Fitting a helical minibinder to a sugar permease

This site on a sugar permease from Microbacterium poses a problem of mixed chemistry. Methionines, a phenylalanine and other greasy side chains lie among aspartates, glutamates and exposed backbone. A binder covering such a surface displaces water from both kinds of group, which is favorable for the greasy ones and costly for any polar ones left without a partner.

The target sequence is: MGGAAIAAGAAAEQRLDSSVPPAVLQLRQPVAGRVLALSEVPDAMFTQGTMGPGLAIDPTGDTIVAPAGGTIASVFPTGHAIGLALADGTELLIHVGIDTVDMKGDGFETLVTAGDTVEAGTPLLRFDAEKIRRAGHPAITPVIVLNNEDATIEFA

The starting design, a minibinder of 67 residues, is: MDFDFEDVKEILEKAKDKDPELYKQFYKVYKKYKSIDEDSEKGRRDKEILEEVLYFLVTLLERRLKQ

The structures and outcomes here are all computed predictions, not measurements. Each round makes an edit to the parent, the best design so far. At the start, the binder's second helix runs past target T50 and N147, while its third stretches from target D43 and D99, across M45 and F76, to E91.

Round 1 makes E21Q in the second helix, where the binder's glutamate sits near the like charge of target E149. The design scores about level with the parent, which stays. The glutamine rests against target N147, and the repulsion it removes was probably minor.

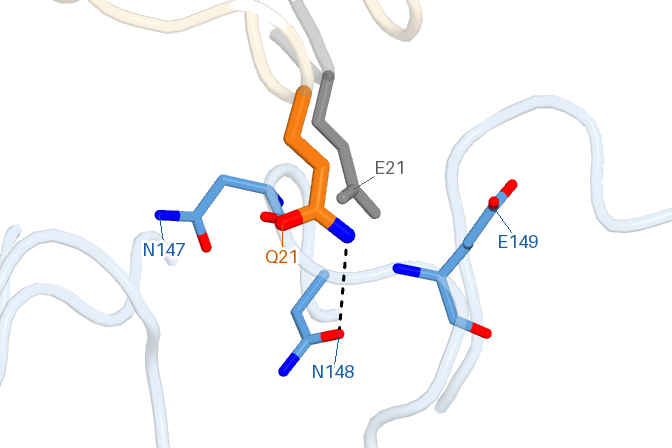
E21Q beside target N147, N148 and E149, with the old side chain in gray, the new one in orange and target residues in blue. Each close-up shows one of several predicted models, with close polar atoms joined by dashes; a bond that most other predictions lack is treated as absent in the text.

Round 2 tries K42Y in the third helix, replacing a lysine that forms salt bridges with target D43 and D99. Predicted binding hardly changes, and the edit is not kept. The tyrosine finds no lasting partner, so the rest of this interface seems able to manage without those bridges.

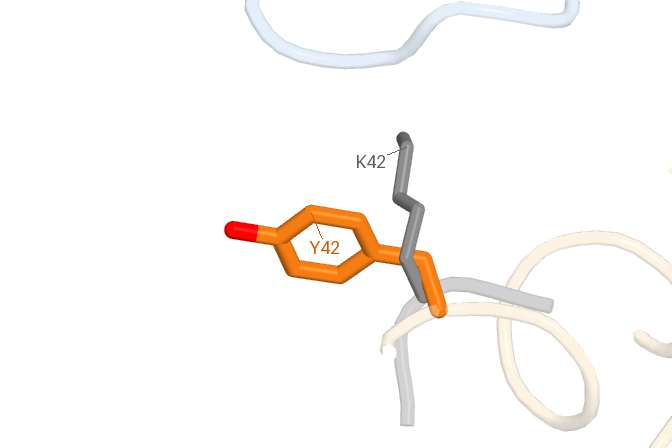
K42Y, with the old binder laid onto the new pose and no target residue near enough to draw.

In round 3, L50D replaces a third-helix leucine that lies against target M45 and M51. It scores far below the parent. The binder can no longer be placed reliably, so there are no new contacts to read. A likely cause is the cost of burying a charge against methionines, which offer little in exchange for its lost water.

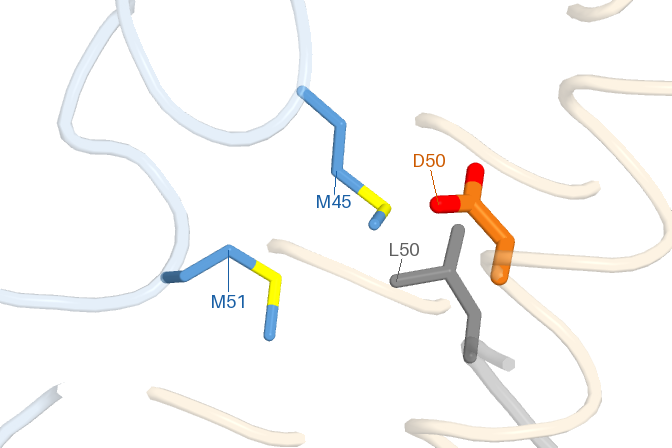
L50D with target M45 and M51.

Round 4 brings E48Y, at a third-helix glutamate touching target V101. The result is a near tie, and the parent stands. The tyrosine touches the same valine while some contacts elsewhere lapse, and its ring appears to gain nothing over the glutamate.

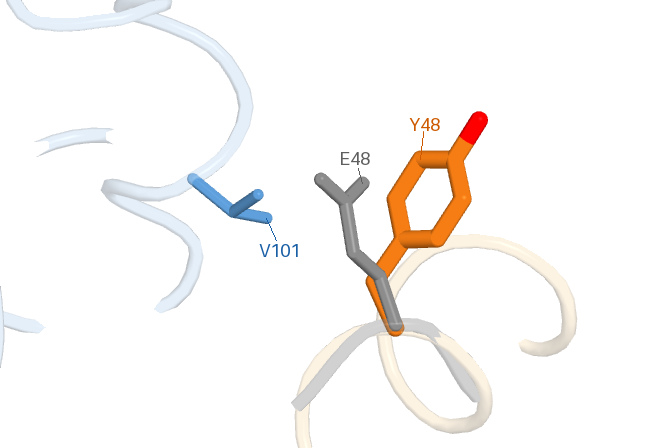
E48Y next to target V101.

Round 5 returns to the binder glutamate near target E149 with E21N. Predicted binding is about the same, so E21 remains. The asparagine makes no consistent contact. With both neutral amides behaving alike, the charge here seems to matter little.

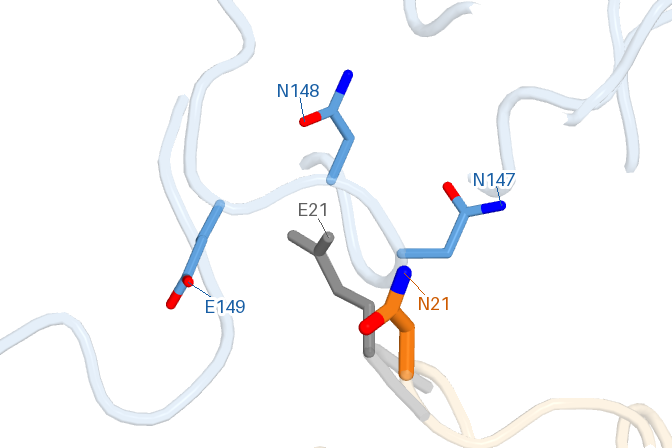
E21N near target N147, N148 and E149.

Round 6 applies L50G to the leucine lying on target M45 and M51. This design is predicted to bind worse than the parent. Glycine only grazes M45, the binder shifts, and its K42 loses the salt bridge to target D99. Both replacements tried here take a nonpolar side chain away from the methionines, which suggests that they need covering. Glycine may also loosen the helix.

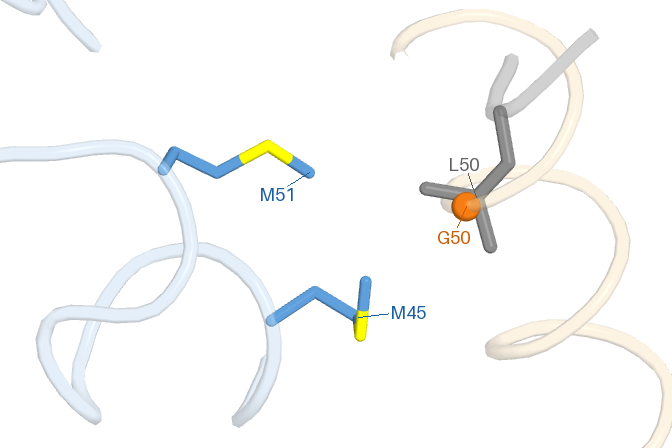
L50G with target M45 and M51.

In round 7, K32M changes a second-helix lysine that hydrogen bonds to target Q48 and leans on T50. It scores alongside the parent and is set aside. The methionine reaches target M45 as well as T50, but the bond to Q48 goes, as does binder K28's bond to the target backbone. Nonpolar gains may simply balance polar losses.

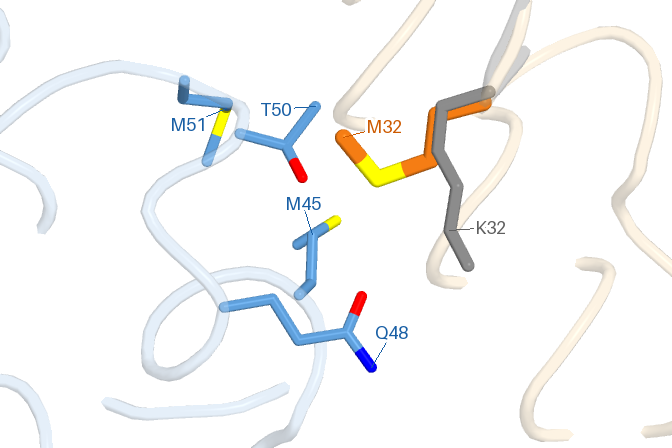
K32M among target M45, Q48, T50 and M51.

Round 8 makes I49R in the third helix, where the isoleucine nestles against target M45, H95 and V101. The design scores below the parent. The arginine keeps M45 and forms salt bridges with target D43 and D99, but gives up H95 and V101, and binder K42 loses its bridge to D43. The edit probably trades a good nonpolar fit for acids that already had partners.

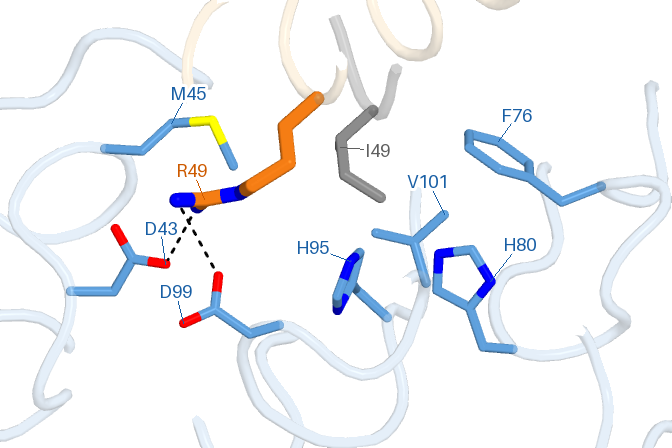
I49R with nearby target residues, including D43, M45, H95, D99 and V101.

Round 9 tries E52L, at a third-helix glutamate resting on target F76 and P77. Little changes in predicted binding, and the parent is retained. The leucine meets the same residues. Perhaps the glutamate's carbon stem already supplies what contact is useful here.

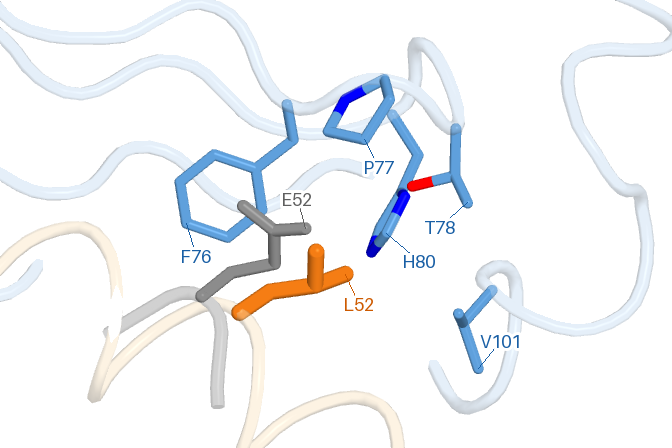
E52L beside target F76, P77, T78, H80 and V101.

In round 10, K28Y replaces a second-helix lysine that hydrogen bonds to the backbone of target G49 and lies along T50. Predicted binding is worse. The tyrosine still touches T50, but the backbone bond is gone, along with binder K32's bond to target Q48. A flexible lysine can presumably reach a backbone oxygen that a rigid ring cannot. Round 7 lost these bonds without a penalty, however, so the ring's bulk or the lack of a compensating contact may also count.

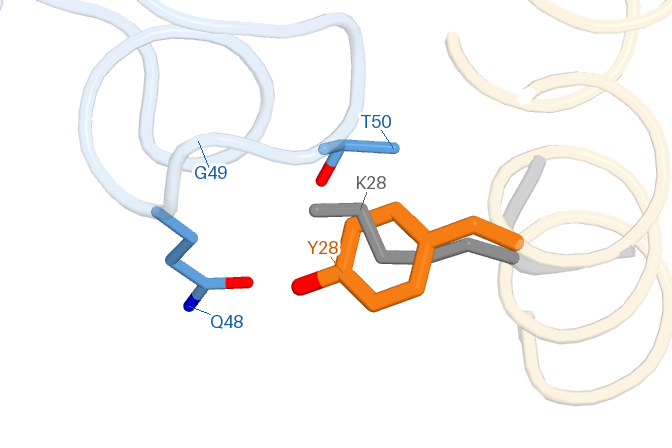
K28Y against target Q48, G49 and T50.

Round 11 makes F56L, at a third-helix phenylalanine that contacts target A73, S74, G83 and L146. The design scores far above the parent and takes its place. The leucine keeps S74, G83 and L146 and exchanges A73 for target F76, which binder V53 now reaches too. A smaller nonpolar side chain plausibly lets the helix settle better onto the target's strands. The improvement comes even though binder R63 loses its salt bridge to target E91.

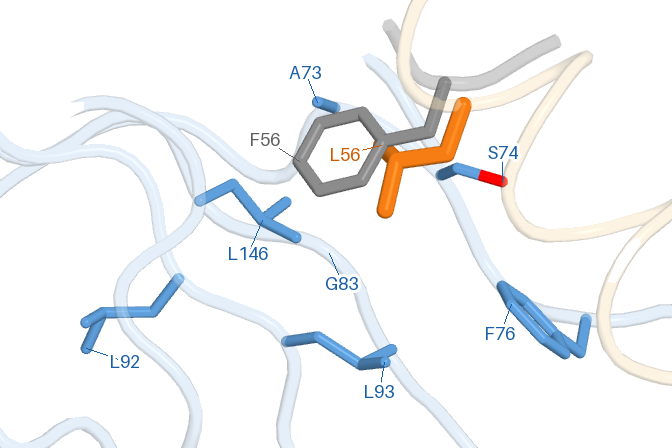
F56L with surrounding target residues, including A73, S74, F76, G83 and L146.

Round 12 applies R63V near the end of the third helix, where the new parent's arginine touches target T71. It scores below that parent. The valine has no stable contact with the target, and binder V53 parts from target F76. Valine may be too short to reach, and its branching close to the backbone suits a helix poorly.

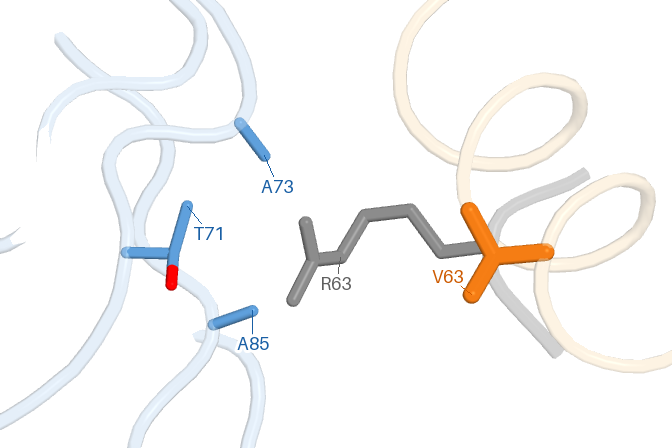
R63V near target T71, A73 and A85.

Round 13 moves next door with R64K. This binder arginine forms a salt bridge with target E91 and a hydrogen bond to the backbone of G89. The two designs score about equally, so the arginine stays. Lysine preserves the bridge without the backbone bond, suggesting that this bond adds little.

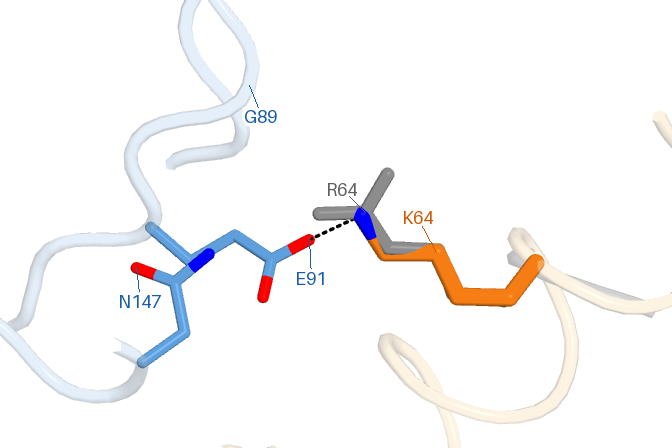
R64K with target G89, E91 and N147.

In round 14, L22Y changes a second-helix leucine in contact with target N147. The design is predicted to bind about as well as the parent and is not carried forward. The tyrosine lies against the same asparagine, so there seems to be room for a ring but no reward for it.

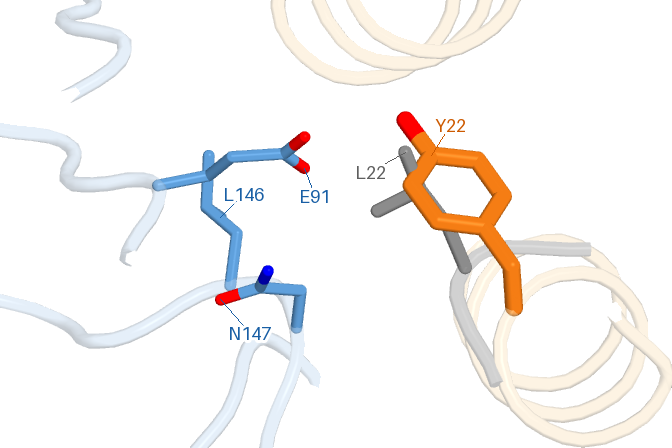
L22Y beside target E91, L146 and N147.

Round 15 makes R63P, at the binder arginine that touches target T71. The design scores far below the parent. Like valine, proline holds no contact, and this time neighboring R64 also loses its bond to target G89. Since round 13 tolerated that loss, a likelier reason for the larger drop is the helix itself: proline lacks the backbone hydrogen that helical bonding needs.

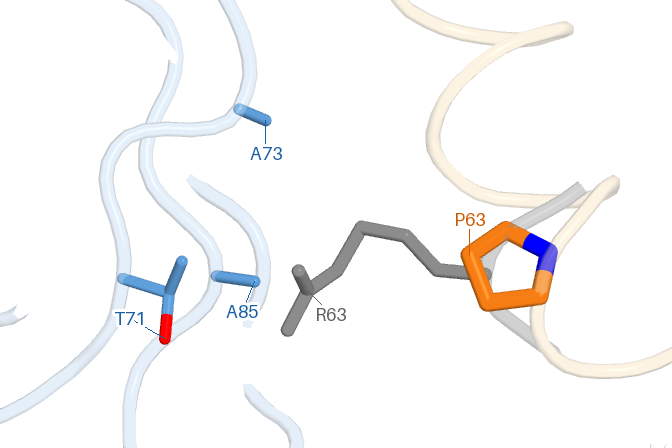
R63P near target T71, A73 and A85.

Round 16 tries R45L. This third-helix arginine lies across target D99, V101 and D102 and forms salt bridges with the aspartates. The design is predicted to bind better and becomes the parent, now carrying F56L+R45L. The leucine covers the same residues with no salt bridges. Exposed charge pairs often earn little because water competes for them, so a compact, helix-friendly side chain over V101 may be the better bargain.

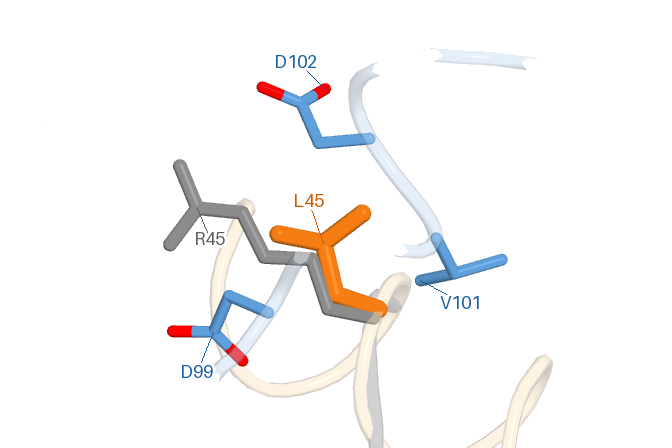
R45L against target D99, V101 and D102.

Round 17 applies K42Y to this parent, whose lysine still bridges to target D43 and D99. Predicted binding is far worse, although the same edit was neutral in round 2. The tyrosine again finds no lasting partner, and now binder L45 and I49 both come away from target V101. With R45 gone, K42 may be the remaining anchor on these acids. The two parents also differ by F56L, so that explanation is not isolated.

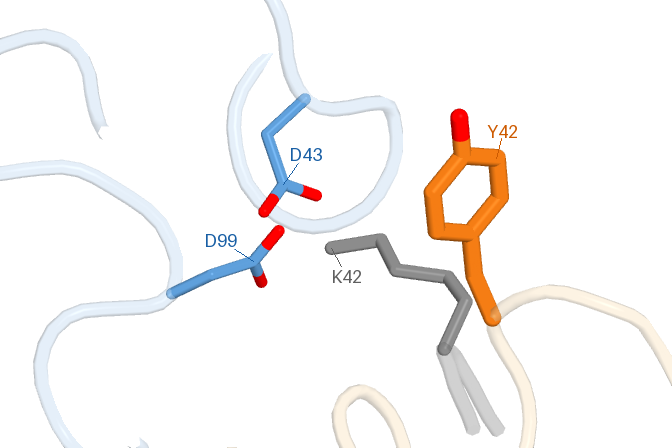
K42Y with target D43 and D99.

Round 18 makes T59I, at a third-helix threonine touching target A73. It scores on a par with the parent, which is kept. The isoleucine meets the same alanine, and its extra greasiness apparently finds nothing more to cover.

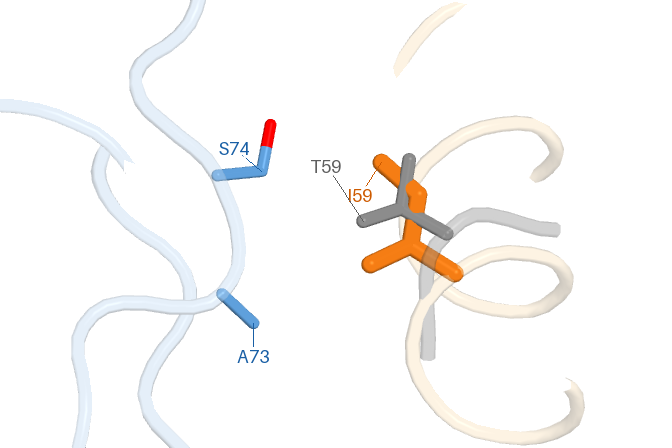
T59I beside target A73 and S74.

The best design overall is F56L+R45L, which is predicted to bind far better than the start and has a confidently modelled interface. Its sequence is: MDFDFEDVKEILEKAKDKDPELYKQFYKVYKKYKSIDEDSEKGRLDKEILEEVLYLLVTLLERRLKQ

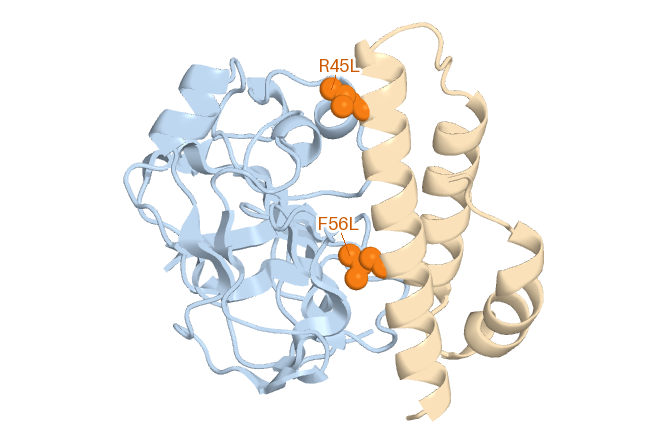
The whole final complex, with the target in pale blue, the binder in pale orange and the side chains changed by F56L+R45L as orange spheres.

For this target, the predictions favor a stripe of medium-sized nonpolar side chains along the binder's third helix. Leucine is preferred to phenylalanine at position 56, against target F76, G83 and L146, and to arginine at 45, over target V101. Binder I49 and L50 cover target M45, and both fare worse when replaced by a charged residue.

Around that stripe, the predictions favor long, basic side chains at particular binder positions: K28 reaching the backbone of target G49, R63 reaching T71, and K42 pairing with D43 and D99, at least once both new leucines are present. Either arginine or lysine serves at binder position 64, opposite target E91. Binder positions 21, 22, 32, 48, 52 and 59 are indifferent to the replacements tried. The things to avoid are a charge or a gap in the middle of the stripe, tyrosine in place of the anchoring lysines, and valine or proline at 63. A polar contact that looks dispensable deserves a second check once the residues around it have changed.